# Nanobody changes at a lactoylglutathione lyase interface

The target was a Pseudomonadota protein from the group of lactoylglutathione lyases and related lyases, possibly a single domain of it.

Target sequence: MRIEHVNLIVTDIDASIRFYQAAMPHWSVRASGEMDWYGRHRHWVHFGDDYHYLTLNDHGDGRDRLQLMHQVGVAHVGIEISSVDQLLERMEQAGYTPHQQGKGDERQNAYFLDPDGTEIEFVQYFSDQPDVRNR

Starting nanobody: QVQLVETGGGLVQAGGSLRLSCAASGNFTNFAVMGWFRQAPGKQRELVAAITINGLITYADSVKGRFTISRDNTKGSVYLQMNSLKPEDTAVYYCAARGTTLYGLEIYYWGRGTQVTVSS

The predicted pose of the binder on its target:
Amino acid sequence: MRIEHVNLIVTDIDASIRFYQAAMPHWSVRASGEMDWYGRHRHWVHFGDDYHYLTLNDHGDGRDRLQLMHQVGVAHVGIEISSVDQLLERMEQAGYTPHQQGKGDERQNAYFLDPDGTEIEFVQYFSDQPDVRNR
Amino acid sequence: QVQLVETGGGLVQAGGSLRLSCAASGNFTNFAVMGWFRQAPGKQRELVAAITINGLITYADSVKGRFTISRDNTKGSVYLQMNSLKPEDTAVYYCAARGTTLYGLEIYYWGRGTQVTVSS
Repeated sequence: MRIEHVNLIVTDIDASIRFYQAAMPHWSVRASGEMDWYGRHRHWVHFGDDYHYLTLNDHGDGRDRLQLMHQVGVAHVGIEISSVDQLLERMEQAGYTPHQQGKGDERQNAYFLDPDGTEIEFVQYFSDQPDVRNR
Repeated sequence: QVQLVETGGGLVQAGGSLRLSCAASGNFTNFAVMGWFRQAPGKQRELVAAITINGLITYADSVKGRFTISRDNTKGSVYLQMNSLKPEDTAVYYCAARGTTLYGLEIYYWGRGTQVTVSS
């Protein structure tokens, strides 16, 4: 059992794809479509690998709340990767800069804002043992 | 270790302008989000404006078109240009910032606040 996807409402699907493909170069568009939604023309994309993906939709208005205090909602989304050092190199070459990164005994991580301000944590664990991975 | 210090508050007549500044101290200047809240006596603290490190901006409806937020990421500073001030803008204005620890805990920082008073 795993988290299979996250659905994001975004301002520009192509900008979102550029960001997430820089982080996950093996990801691609798996499906896409469009529909008329109460007079609003909507596009959607499934962007991922064979098992995991993001859904990107452009049907929303406004802007996500910019988390600045103790507000209820999603704080960030974590994605496990094999190497944070390699991720940082890919993201730098694509022009994306983390606002926070760190390395401890059990993990290394880096935090980015996507084009719409959604915070993404990329995390590498140094052990597969549950009690080590959990602190 | 991180301190936020506001400057630029004061007394101004209606229709006037003020510029608030907030500087972060210490060795951390890469806040994901910085912004301004205000609190009038007997009211709840409300968001005025926020800006992300990659440039996304949000304003409260009551200040759109009159206030402008900006930040200097190299200094960890945030600014609020307040134009066309109204008596209703009278409040203590607080600088705020969001950071994240190594273990993914969100850490919120607040300044002590600066008084803005708009006389009619």

The site included a target loop carrying R63 and L66 to H70, strand residues such as H99, Q100, N109, Y111, L113 and E119, and a short loop around D116. Numbering is sequential along each chain and follows no antibody scheme. Below, residues belong to the nanobody unless marked as the target's.

All structures and binding effects were computed, and none was measured at the bench. Each mutant was compared with the parent sequence, the best design up to that point.

## CDR3 and CDR1 near target L68 and Q100

A96M was predicted to be harmless but brought no gain, so it was not kept. Alanine had packed against target L68, whereas the longer methionine only grazed it. L47 replaced F37 against that leucine, and Y108 lost its packing with target H70.

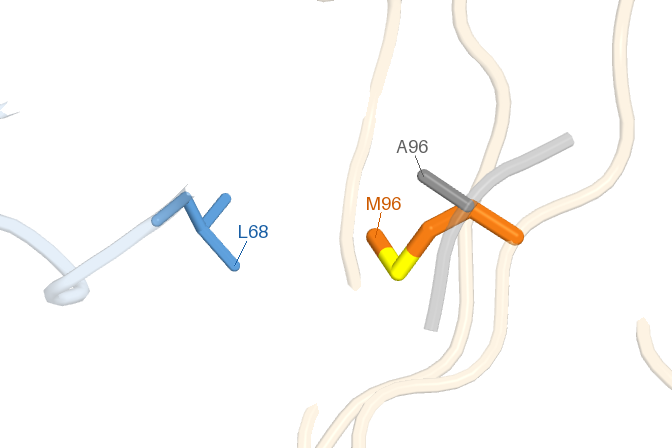
A96M beside target L68, with the old side chain gray, the new one orange and the target blue. In every panel, a dashed line is a polar contact in that particular model; only those that persist from model to model count as bonds in the text.

F28W with T100I gave a predicted gain and became the parent sequence. Position 28 had no lasting target contact before or after. Isoleucine kept threonine's backbone hydrogen bond to target Q100 and its contact with target Y111, and added packing against that glutamine. The extra nonpolar surface may have helped, although this mutant did not separate the changes.

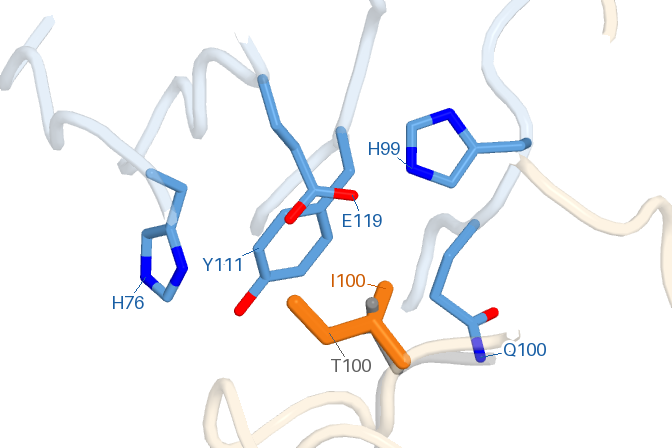
T100I with target H99, Q100 and Y111.

T29V left predicted binding about level and was set aside. Threonine had only brushed target H99 and Q100, and valine made no steady contact, suggesting a peripheral position. A32 also lost its packing against target L113.

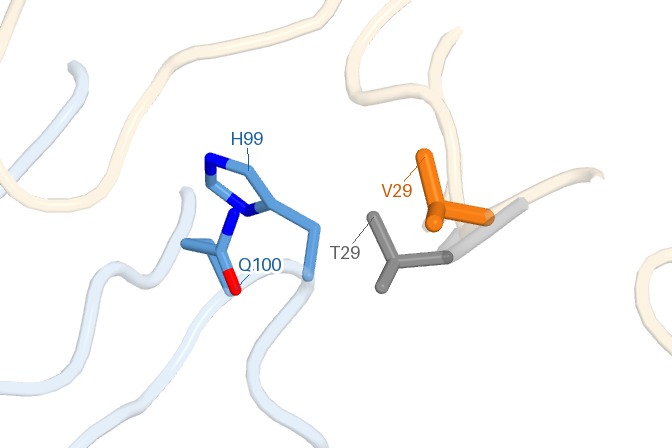
T29V near target H99 and Q100.

V33S with M34I was predicted to be neutral, and the parent sequence stood. The small, polar serine gave up valine's packing against target Q67 and L68, while position 34 remained marginal. N30 also came off target H99. The contacts did not explain why these losses were tolerated.

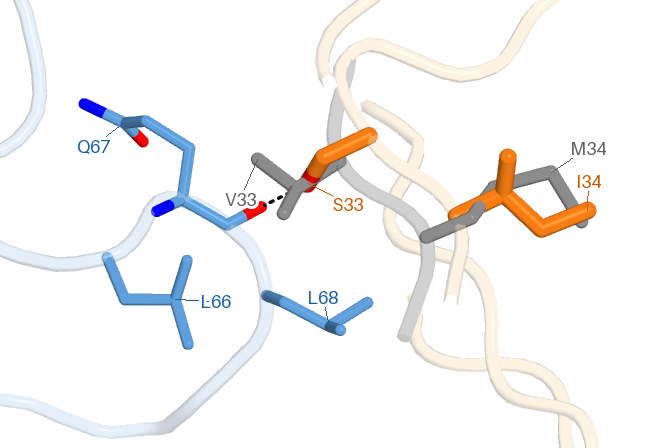
V33S and M34I by target L66, Q67 and L68.

R98Q with T101I produced a large predicted loss and was dropped. Arginine had lain against target Q67 and L68 and formed a salt bridge with target E119, whereas T101 had little contact. Removing the positive charge was a plausible cause, but the double mutant could not be placed reliably on the target.

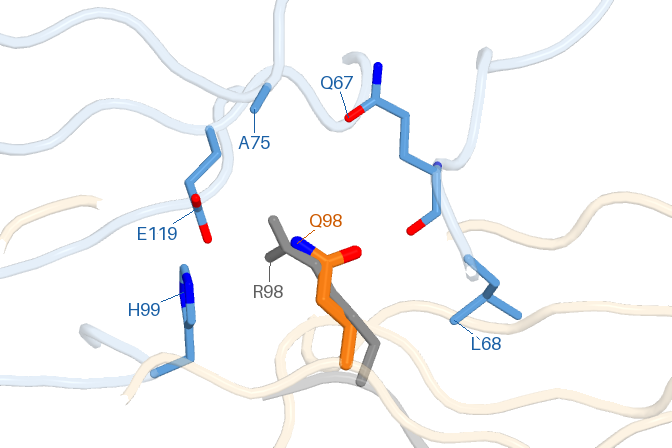
R98Q with target Q67, L68 and E119.

E106P was predicted to be helpful and was carried forward. Glutamate had skimmed target Q67 and A75, and proline had no stable contact. N54 gained a hydrogen bond to the target L113 backbone, while Y108 lost one to the target M69 backbone. Proline restricts backbone motion, so it may have acted indirectly by shaping CDR3.

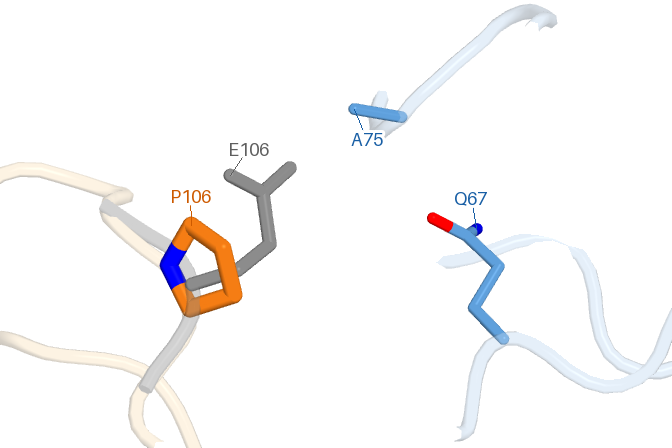
E106P near target Q67 and A75.

## The CDRs around target H99 and R63

N30V brought a predicted loss and was not retained. Asparagine had rested against target H99, which valine hardly reached. The N54 bond to target L113 disappeared, and the Y108 bond to target M69 returned. A short, branched hydrophobe may have fitted the histidine less well than an amide.

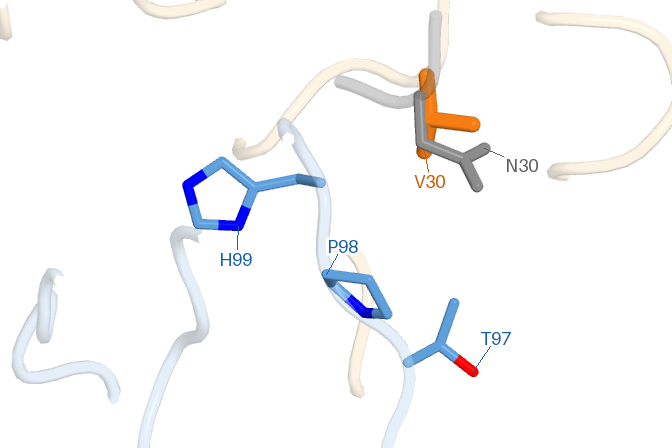
N30V beside target T97, P98 and H99.

Together, A32L, L56F and I100T were predicted to be very harmful and were discarded. In the parent sequence, A32 had met target H99 and L113, L56 target D116, and I100 target Q100 and Y111. No dependable model of the mutant complex emerged. Crowding by leucine or phenylalanine was possible, but no single change could be blamed.

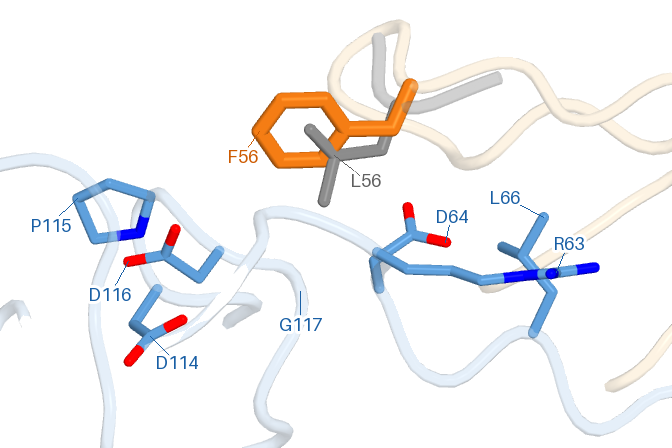
L56F with target R63, P115 and D116.

A large predicted loss also ruled out the combination of N30L, I57W and R98Y. Residue 30 shifted from target H99 to target T97, while residue 57 kept its backbone bond to target R63. Tyrosine hydrogen-bonded to target E119 but lacked arginine's salt bridge, its bond to the target Q67 backbone and its packing against target L68. Both mutants lacking R98 thus fared badly, consistent with a need for its charge, although both carried other changes.

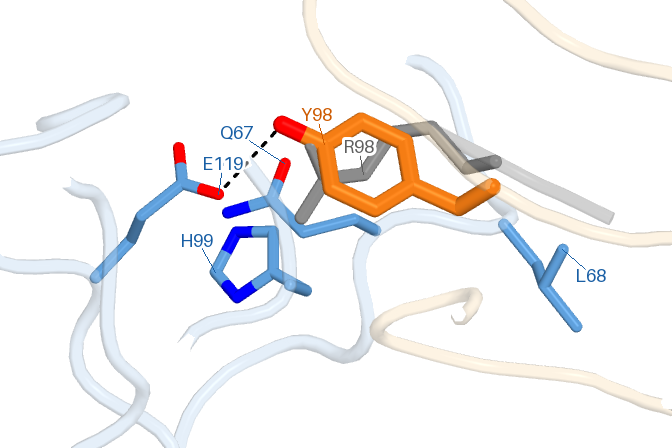
R98Y among target Q67, L68, H99 and E119.

## Contacts along the target strands

I53V, T101S and L102F yielded a predicted gain, and all entered the parent sequence. Valine preserved the contacts with target H99 and L113, serine stayed peripheral, and N54 added packing against target L113. Residue 102 kept its backbone bonds to target N109 and Y111, but its packing moved from target Q100, Q101 and G102 to target G102, K103, R107 and N109. A flat ring may have suited the exposed backbone and long side chains there, though its contribution was not isolated.

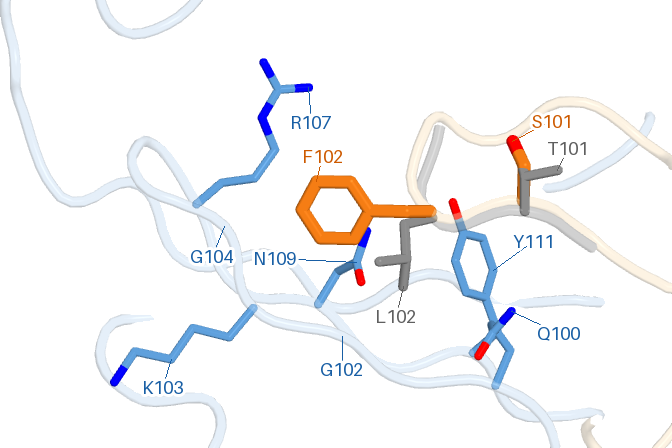
L102F and T101S with target G102, K103, R107, N109 and Y111.

The mutant carrying A32S, G35P and I57P suffered a large predicted loss and was abandoned. Serine still met target H99, P35 packed against target L68, and P57 made a backbone bond to target R63. However, F37, N54 and L56 lost packing against target L68, L113 and D116, respectively. The prolines may have distorted the nanobody's strands despite adding local contacts.

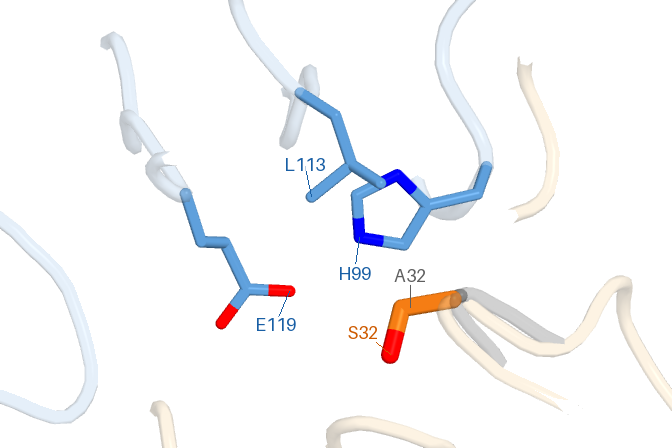
A32S near target H99, L113 and E119.

A32G alone was predicted to be very harmful, so alanine stayed. Without the methyl group, packing against target H99 faded to a light touch, and L56 came away from target R63. The methyl probably filled a small space, and glycine may also have loosened CDR1.

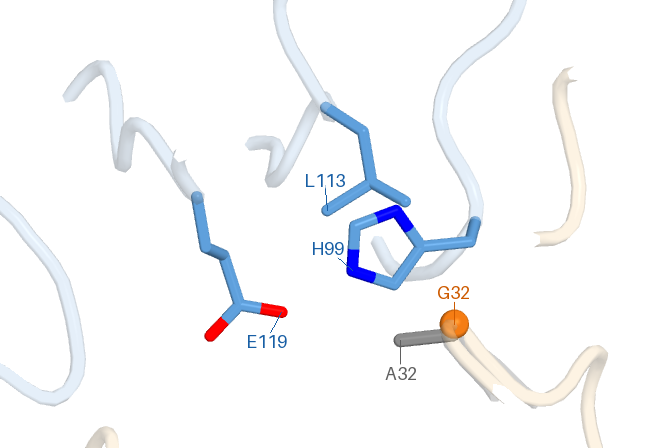
A32G with target H99, L113 and E119.

## CDR3 across target Y111

I100A caused a large predicted loss and was rejected. Alanine still touched target Q100 but no longer reached target Y111, and the backbone bond to that glutamine passed to S101. R98 lost packing against target L68, as did F102 against target G102 and K103. Isoleucine's bulk appeared to help seat the surrounding loop.

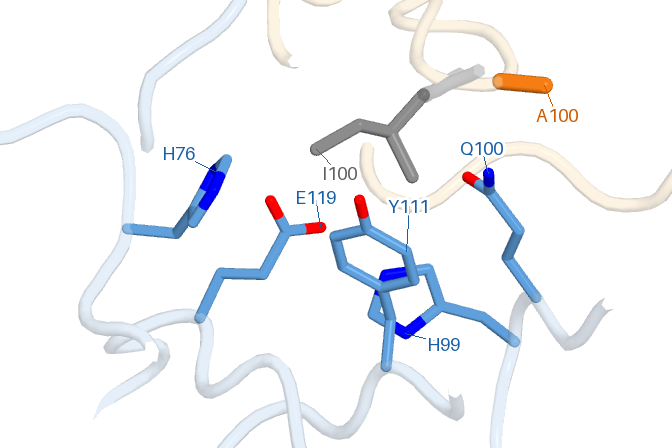
I100A beside target Q100 and Y111.

Restoring starting residues through I100T, S101T and F102L was predicted to be harmful, leaving the parent sequence in place. T100 gained a hydrogen bond to target E119 but lost packing against target Q100, and T101 made little contact. Leucine left the ring's patch for target Q100 and Q101. The backbone bonds from residues 100 and 102 survived, pointing to side-chain packing as the likely difference.

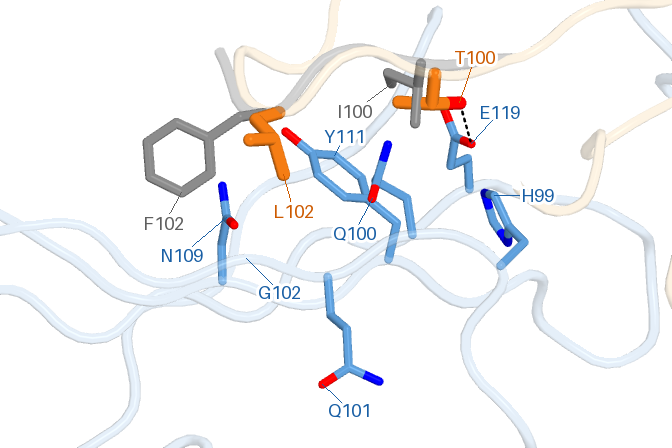
F102L and I100T with target Q100, Q101, Y111 and E119.

I100P with F102W led to a large predicted loss and was not adopted. Proline, which has no backbone NH, lost the bond to target Q100 along with the packing against target Y111. Tryptophan found no steady contact, and G104 lost its backbone bond to target Y111. Either the constrained backbone or the larger ring could have displaced the loop.

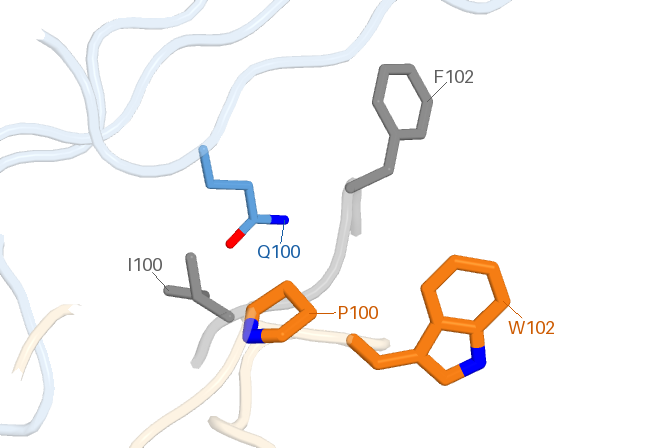
F102W and I100P near target Q100, with the old binder laid onto the new pose.

S101W with Y108Q was predicted to be strongly harmful and went no further. Unlike serine, tryptophan packed widely, against target A75, H76, Y111 and E119. Glutamine bonded to the target L68 backbone but gave up tyrosine's packing across target L68, M69 and H70. R98 also lost its hold on target Q67. Loss of the tyrosine ring, intrusion by tryptophan, or both may have outweighed the new contacts.

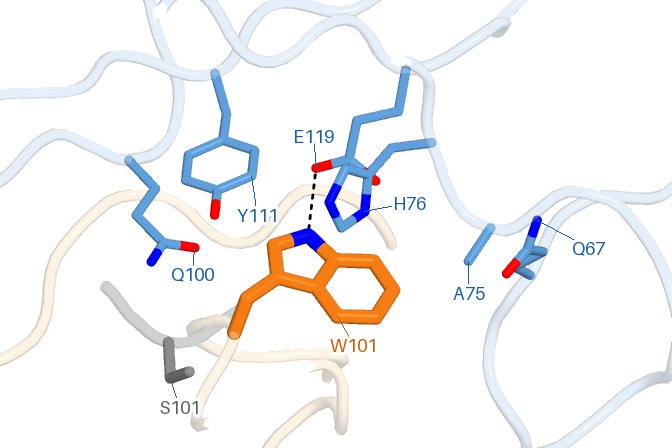
S101W among target A75, H76, Y111 and E119.

G104K gave a large predicted loss, so glycine was retained. Lysine formed a salt bridge with target E121 and a hydrogen bond to target Y125. In exchange, the backbone bond to target Y111 vanished, as did F102's bond and packing with target N109. Accommodating a long side chain probably pulled CDR3 out of its close fit with the strand.

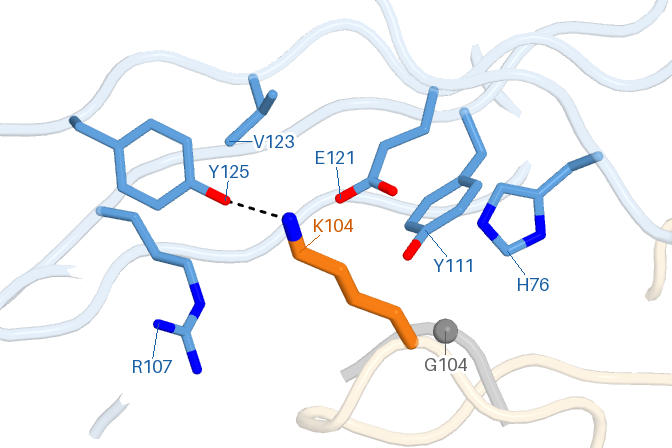
G104K with target Y111, E121 and Y125.

## The whole interface

The best design carried F28W, I53V, T100I, T101S, L102F and E106P. It showed a large predicted gain over the start, with a confidently modelled interface.

Final nanobody: QVQLVETGGGLVQAGGSLRLSCAASGNWTNFAVMGWFRQAPGKQRELVAAITVNGLITYADSVKGRFTISRDNTKGSVYLQMNSLKPEDTAVYYCAARGISFYGLPIYYWGRGTQVTVSS

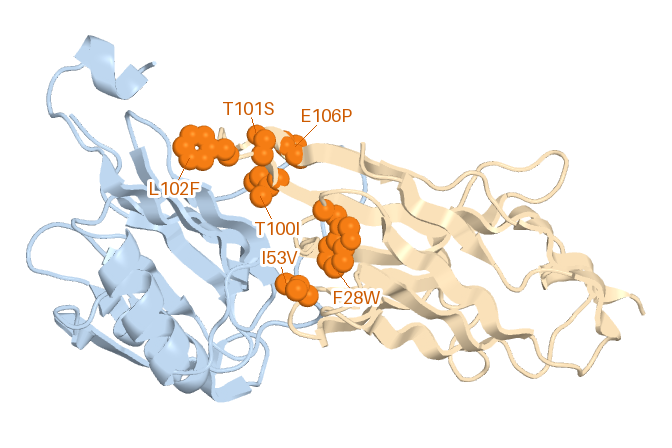
The final complex, with the target pale blue, the nanobody pale orange and side chains that differ from the start as orange spheres.

The predictions favored a CDR3 whose backbone bonded to target Q100, N109 and Y111, with a branched hydrophobe at 100, a phenyl ring at 102, glycine at 104 and proline at 106. They also favored a positively charged R98 opposite target E119 and an aromatic Y108 over target L68 to H70. The evidence for positions 98, 102 and 108 came only from combined changes.

Against target H99, the preferred residues were asparagine at 30 and a compact alanine at 32. F37 covered target L68 and M69, while T52, V53 and N54 gathered around target L113. Positions 29, 33, 34 and 96 tolerated the changes tried. The predictions argued against trimming A32 or I100, placing prolines at 35 and 57 alongside A32S, or adding bulk or charge at the expense of CDR3's backbone hydrogen bonds.